Researcher: The target is a DUF6455 domain-containing protein from Rhodobacterales, possibly just one domain of it, and the binder is a nanobody.

Target sequence: MHSLGNPIKHFWLVQDMARSTGVDLAQARRDGRLSPEDWSAMVTRCRGCQWTEGCEHWLDANKQGADAEVPPGCANRAVFDRLRETV

Starting nanobody: QVQLQESGGGLVQAGGSLRLSCTYSGQISPFLVVGWFRQAPGKERETVATIVVLLGITQYADAVKGRFTISRDNAKDTVYLEMNSLKPEDTAVYYCASMERVGRGKLEYNWGQGTQVTVSS

Predicted starting complex, target first:
């Protein structure tokens, strides 16, 4: 068992992933497509992710993009895919 | 744009307590993050504590863990820093700031004016 990752770090990682994959989290919140509970769960899921180093490397490589496919190793892939599809 | 104003600074004896307030206004994001920072003379500004306002998620610098508590009152659009067991090394100008993630490794800060905290020995 590993402990959950740093909460603020992972809060930022979720934001970075959204930016690189073209997901507008603020708009999803305003549109009711992302509840406060969903948002809290995304951060917690990211904190429990066992692929954090891979995620950071991927984000560095995709920091200039805004339309990358969600990497299969992302713990929040299903949520990001859903939000991308309901644009 | 978010505007922030600190208050509550002052002079306090070592071992004492003080509560700082940071009132924010303007365009408030549902992902608003507010941090408290401090800067002593001749030193770099350092993070003290951070809160994700909507979720209540907090993080503290090691030097203040167990002594300082960051909290919020969403009805008053205010973030607090409760400082207990103060030490002379806590003397600094304390700033609050909103933080926005604008890119990988890129934070945009919107700073308040600062409030002086002086802890006498």

What is the site like?

Modeller: It is mostly helical. Numbering each chain sequentially, the target offers a hydrophobic surface around Ile8, Phe11, Trp12, Trp39 and Val43, which meets all three binding loops, and an acidic patch at Asp16 and Asp60, which faces CDR3. All structures and binding effects here are computed estimates, untested by experiment.

Researcher: What comes of Val52 to Ala in CDR2, with Met99 to Gln in CDR3?

Modeller: Computed binding goes up, making this the current lead. Ala52 still rests on the target's Phe11 and Gln99 on its Trp12, while binder Thr50 leaves target Ile8. These contacts don't explain the gain.

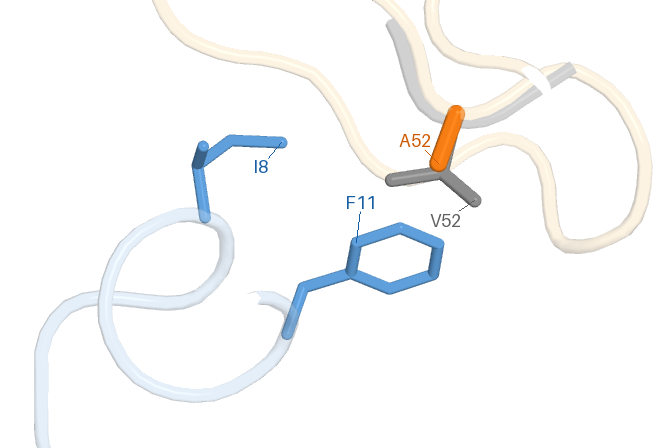
Val52 to Ala beside target Ile8 and Phe11, with the old side chain gray, the new one orange and target residues blue. Dashes in these pictures mark polar contacts in a single prediction; a bond that most other predictions lack is treated as absent in the text.

Researcher: And Glu100 to Lys with Val102 to Ile, both in CDR3?

Modeller: The ranking hardly moves, so the lead stays. Position 100 has no lasting target contact with either charge, and either side chain at 102 only grazes target Arg19.

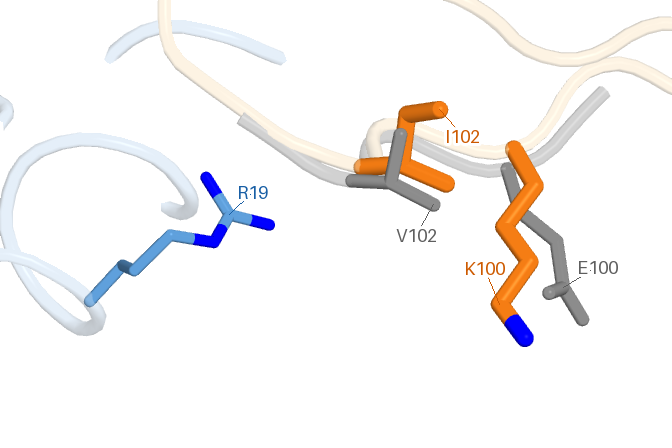
Val102 to Ile and Glu100 to Lys, with target Arg19.

Researcher: What about Ala52 to Ile, plus Gly103 to Ser in CDR3?

Modeller: That variant ranks lower. Ile52 reaches target Ile8 as well as Phe11, and position 103 remains at the fringe of the interface. Extra hydrophobic contact evidently doesn't guarantee a better fit.

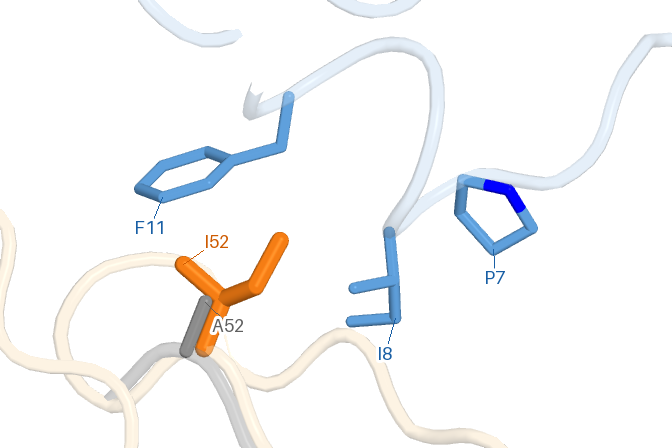
Ala52 to Ile near target Pro7, Ile8 and Phe11.

Researcher: How does Ile57 to Leu in CDR2 fare with Gly105 to Arg in CDR3?

Modeller: The pair is predicted to stabilize the complex and joins the lead. Glycine only brushed target Asp16, whereas Arg105 forms salt bridges to the target's Asp16 and Asp60 and a hydrogen bond to its Glu56 backbone. Binder Arg104 gives up those same bridges. Leu57 keeps target Pro7 but cedes Val43 to binder Leu55. Arginine plausibly suits the acidic patch, though either mutation could be responsible.

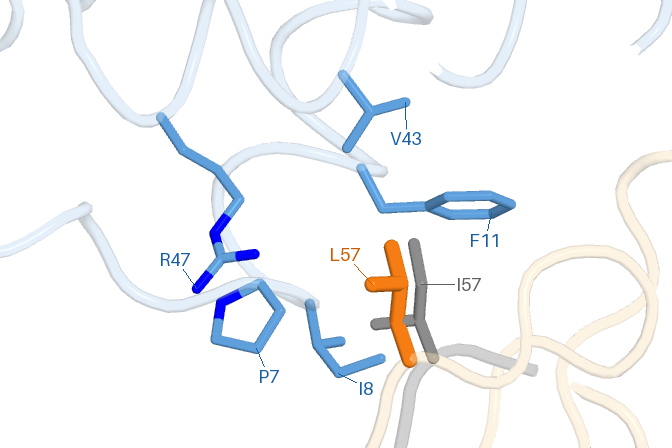
Ile57 to Leu among target Pro7, Ile8, Phe11 and Val43.

Researcher: Suppose CDR2 takes Thr50 to Phe and Thr58 to Asn.

Modeller: The modelled interaction gets weaker. Phe50 meets target Ile8 as threonine did, and position 58 stays marginal, but binder Leu55 loses target Ser40 and Val43. The bulky ring may shift the loop.

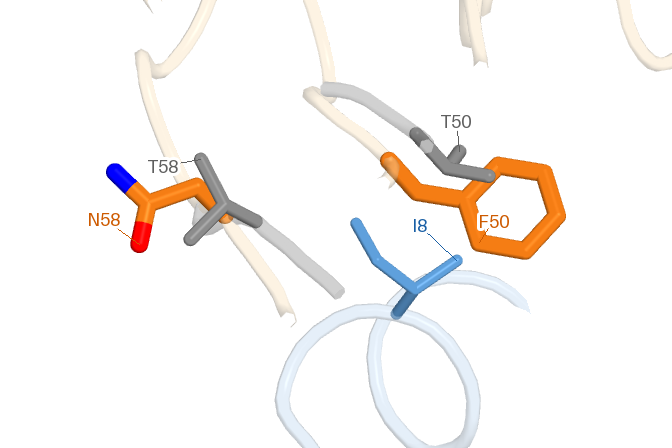
Thr50 to Phe and Thr58 to Asn, with target Ile8.

Researcher: What about Val33 to Arg in CDR1 and Leu55 to Ser in CDR2?

Modeller: They are strongly disfavored by the calculation, which finds no reliable bound arrangement. Val33 lay against the target's Phe11 and Trp12, and Leu55 against its Phe11, Trp39, Ser40 and Val43. A charge and a small polar group probably suit that greasy surface poorly.

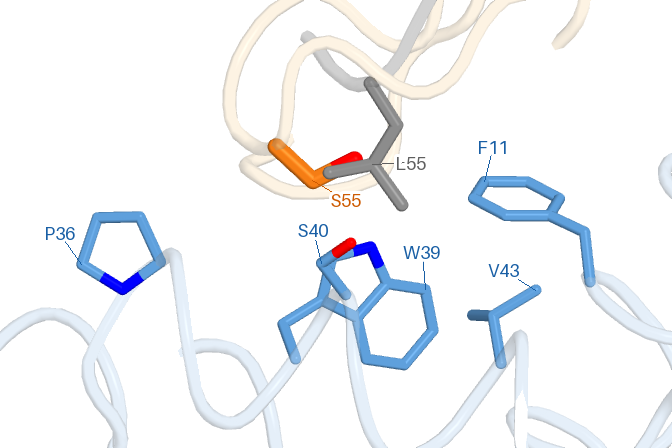
Leu55 to Ser by target Phe11, Trp39, Ser40 and Val43.

Researcher: And Leu55 to Val with Thr58 to Ser?

Modeller: Computed binding drops sharply. Of leucine's target partners, Val55 retains only Ser40, while position 58 remains peripheral. Valine is hydrophobic too, but seems too short to reach the aromatic rings.

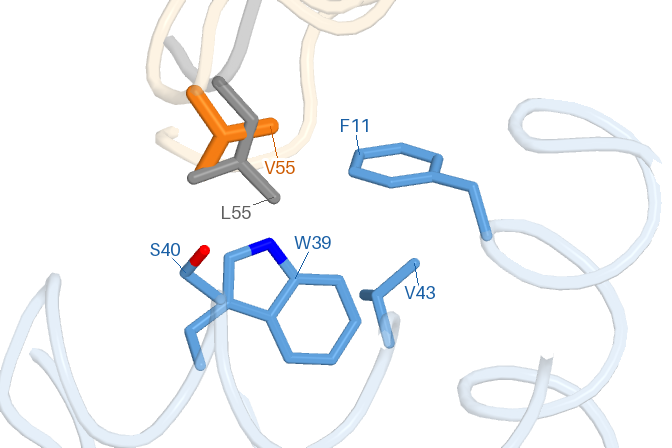
Leu55 to Val by target Phe11, Trp39, Ser40 and Val43.

Researcher: In CDR3, what do Lys106 to Ser and Glu108 to Trp do?

Modeller: The variant ranks higher and becomes the current lead. Neither old residue held the target steadily; now Ser106 skims target Trp12 and Trp108 still has no stable partner. Binder Pro30 gains target Ala26 and Trp39, and binder Phe31 trades target Arg29 for Trp12, so the benefit may be indirect.

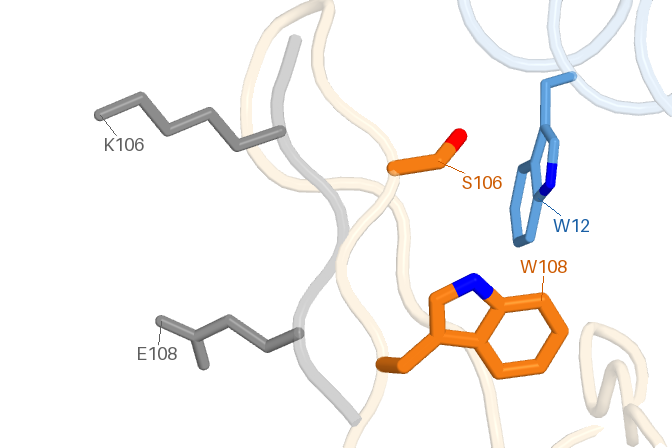
Lys106 to Ser and Glu108 to Trp with target Trp12, the old binder laid onto the new pose.

Researcher: What about Pro30 to Val in CDR1, with Ala52 to Val?

Modeller: The modelled interaction gets stronger, and both are carried forward. Val30 keeps target Ala26 but not Trp39, the restored Val52 stays on target Phe11, and binder Arg104 gains contact with target Asp60. The cause is unclear, but alanine at 52 is apparently dispensable.

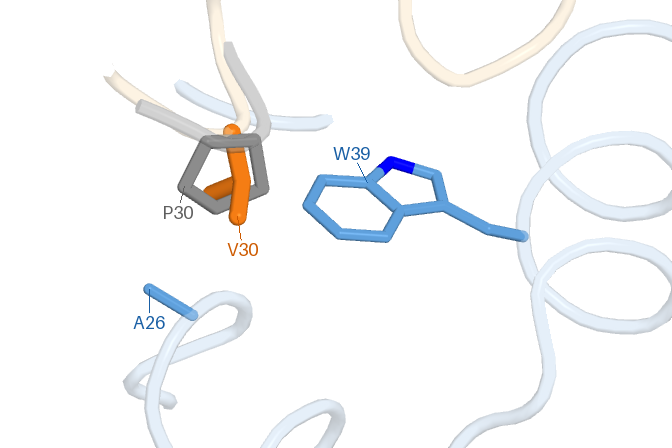
Pro30 to Val near target Ala26 and Trp39.

Researcher: How about Leu54 to Phe in CDR2 and Arg101 to Tyr in CDR3?

Modeller: Computed binding goes down. Phe54 loses leucine's hold on target Trp39. Tyr101 lies against target Trp12 and Asp16 but, being neutral, cannot keep arginine's salt bridge to that aspartate. Either loss could matter.

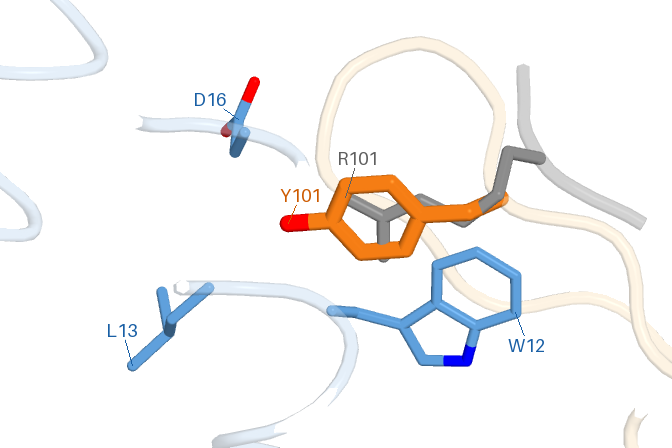
Arg101 to Tyr beside target Trp12, Leu13 and Asp16.

Researcher: And if Arg101 to Tyr comes with Ser106 to Phe?

Modeller: That also ranks below the lead. Phe106 settles against target Trp12, yet the bridge from position 101 to target Asp16 is again missing. The shared loss suggests the charge matters, though neither variant isolates it.

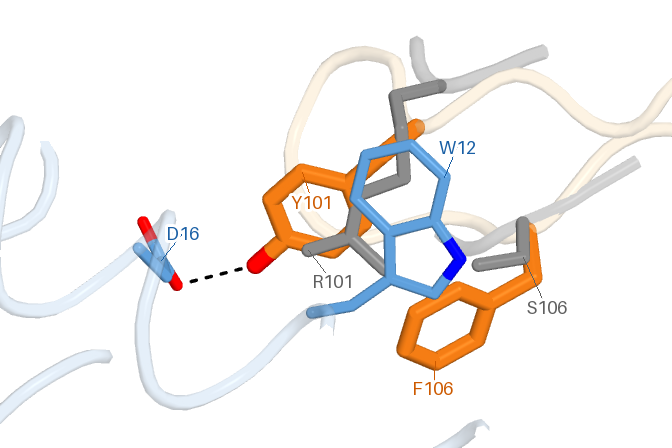
Arg101 to Tyr and Ser106 to Phe, with target Trp12 and Asp16.

Researcher: What of Leu55 to Ser together with Arg101 to Tyr?

Modeller: It ranks far lower, and the nanobody can't be placed with confidence. Presumably it suffers from removing both leucine's cover of target Phe11, Pro36 and Trp39 and arginine's pairing with target Asp16.

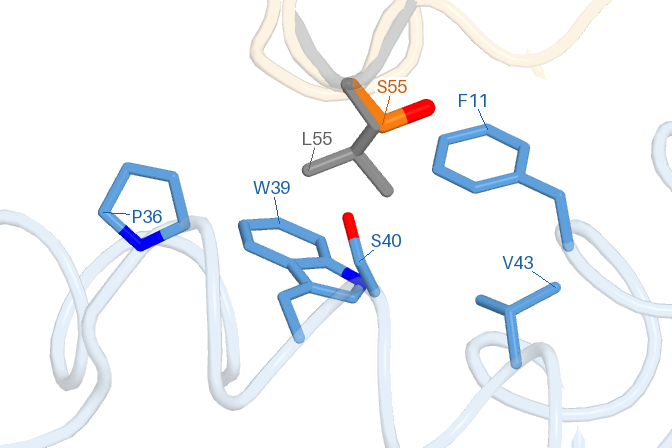
Leu55 to Ser near target Phe11, Pro36 and Trp39, the variant laid onto the earlier design's pose.

Researcher: What happens with Thr50 to Tyr and Val52 to Pro?

Modeller: They are predicted to destabilize the complex greatly. Both new residues touch target Ile8, and Pro52 keeps target Phe11, but binder Phe31 and Val33 come off target Trp12. A large ring and proline's constrained backbone may distort the binding face.

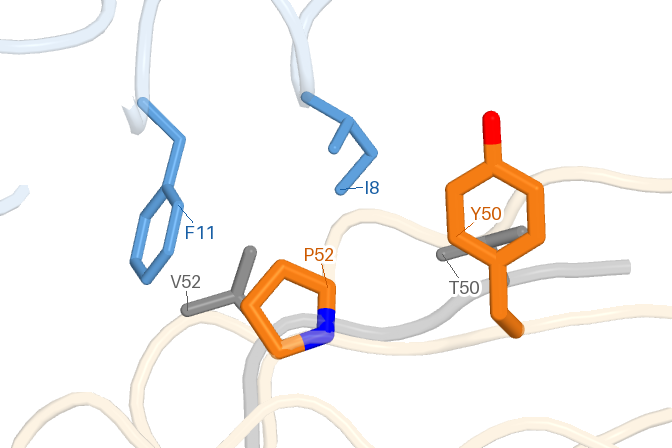
Val52 to Pro and Thr50 to Tyr, with target Ile8 and Phe11.

Researcher: And Thr50 to Leu with Leu57 to Tyr?

Modeller: The calculation disfavors them. Leu50 stays on target Ile8, and Tyr57 adds target Pro7 to the Val43 contact that Leu57 makes in the current lead. Those contacts don't explain the decline, though position 50 has again grown larger.

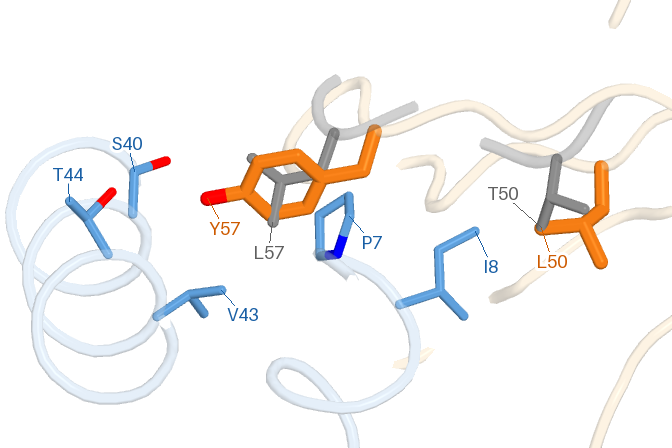
Leu57 to Tyr and Thr50 to Leu near target Pro7, Ile8 and Val43.

Researcher: How do Leu54 to Phe and Leu55 to Tyr fare?

Modeller: The modelled interaction gets much weaker. Phe54 lets go of target Trp39. Tyr55 keeps that ring and hydrogen-bonds to the target's Arg29, but loses its Phe11 and Pro36. The polar bond seems a poor exchange for the leucines' packing.

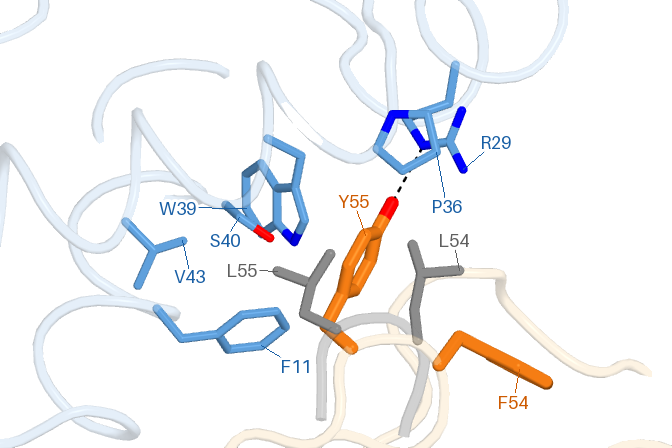
Leu55 to Tyr and Leu54 to Phe among target Phe11, Arg29, Pro36 and Trp39.

Researcher: What about Phe31 to Trp in CDR1, with Leu57 to Trp?

Modeller: Computed binding falls steeply. Trp31 swaps target Trp12 for Leu25, and Trp57 stays on target Val43. Binder Leu54 and Leu55 lose target Trp39 and Phe11 respectively, so the larger rings may push their neighbors out of place.

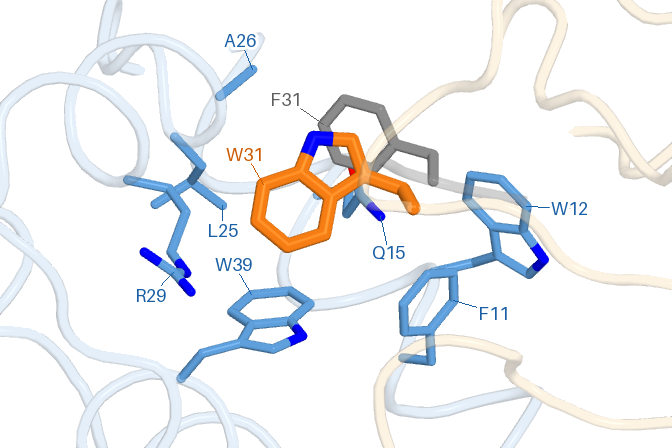
Phe31 to Trp among target Phe11, Trp12, Leu25 and Trp39.

Researcher: And Leu57 to Asn with Gln59 to Glu, both in CDR2?

Modeller: This variant ranks lower. Asn57 moves from target Val43 to Pro7, while Glu59 hydrogen-bonds to target Asn6 in place of packing against Asn6 and Pro7. Binder Phe31 also loses target Phe11 and Trp12, so reduced hydrophobic contact may be the cost.

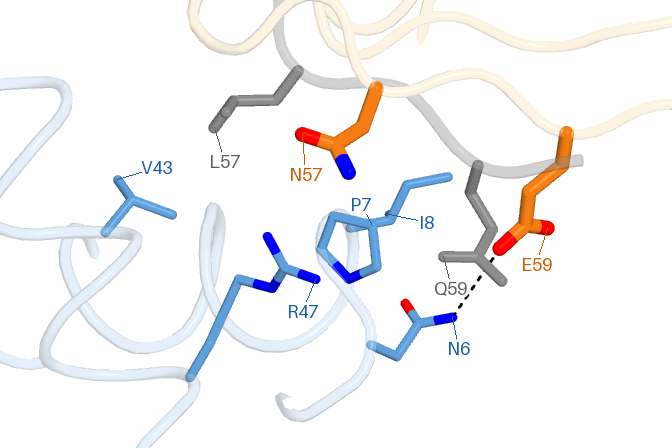
Leu57 to Asn and Gln59 to Glu near target Asn6, Pro7 and Val43.

Researcher: What does Leu55 to Arg do alongside Thr58 to Ser?

Modeller: The calculation disfavors it heavily and yields no trustworthy complex. Thr58 hardly met the target, so the likelier cause is a charge where leucine lay on target Phe11, Pro36 and Trp39.

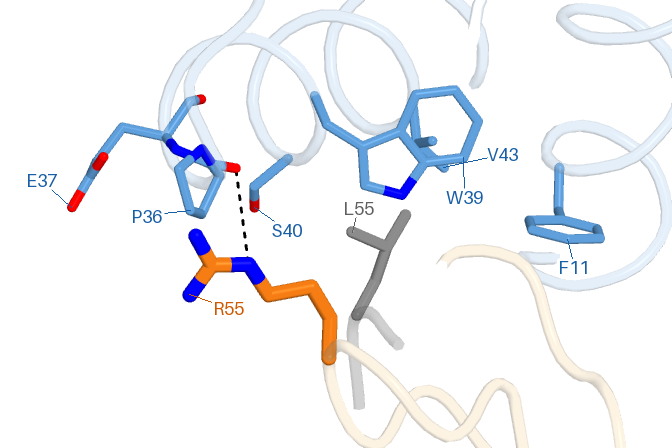
Leu55 to Arg by target Phe11, Pro36, Glu37 and Trp39.

Researcher: And Val33 to Thr with Leu57 to Ile?

Modeller: Computed binding is essentially unchanged, and the lead stands. Thr33 sits more loosely on target Phe11 and Trp12, while Ile57 touches target Pro7 as well as Val43. The effects may cancel, or both may be small.

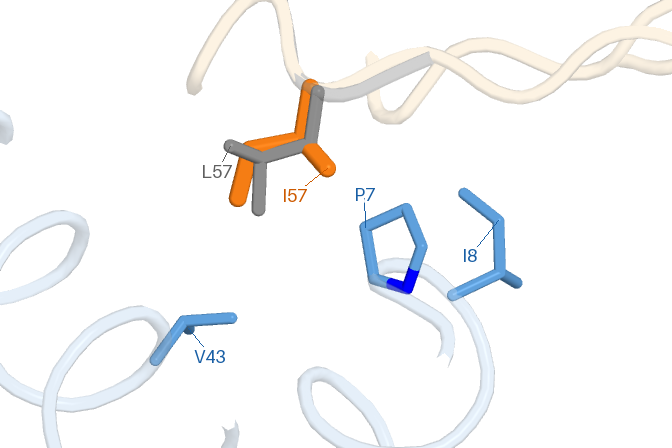
Leu57 to Ile near target Pro7, Ile8 and Val43.

Researcher: Which design is best overall?

Modeller: The current lead, which ranks far above the start and has a confidently predicted interface. It carries Val30, Leu57, Gln99, Arg105, Ser106 and Trp108, with position 52 back at valine.

Final nanobody: QVQLQESGGGLVQAGGSLRLSCTYSGQISVFLVVGWFRQAPGKERETVATIVVLLGLTQYADAVKGRFTISRDNAKDTVYLEMNSLKPEDTAVYYCASQERVGRRSLWYNWGQGTQVTVSS

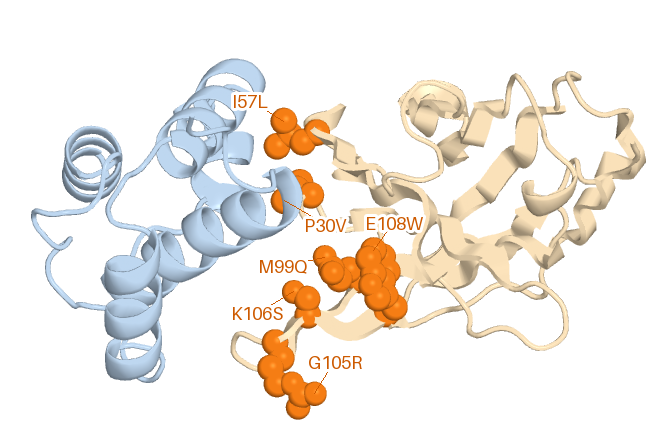
The final complex, target pale blue and binder pale orange, with side chains that differ from the start as orange spheres.

Researcher: So what does this target want from a binder?

Modeller: The predictions favor closely fitted hydrophobic side chains over the target's Phe11, Trp12 and Trp39, supplied by binder Phe31, Val33, Val52, Leu54 and Leu55. Leu55 looks the most demanding, since every variant with serine, valine, tyrosine or arginine there ranks far lower. They also favor a small threonine at 50 against target Ile8, and leucine or isoleucine at 57 by target Val43.

The acidic patch appears to want positive charge. In the final model, binder Arg101 pairs with target Asp16, and Arg104, rather than Arg105, bridges target Asp16 and Asp60. Nearby, binder Gln99 hydrogen-bonds to target Trp12.

Because the mutations come in pairs, these individual preferences are inferences. With that caution, the predictions favor keeping Leu55 and the charge at 101, and avoiding extra bulk at 50 or larger aromatic side chains at 31, 54 and 57.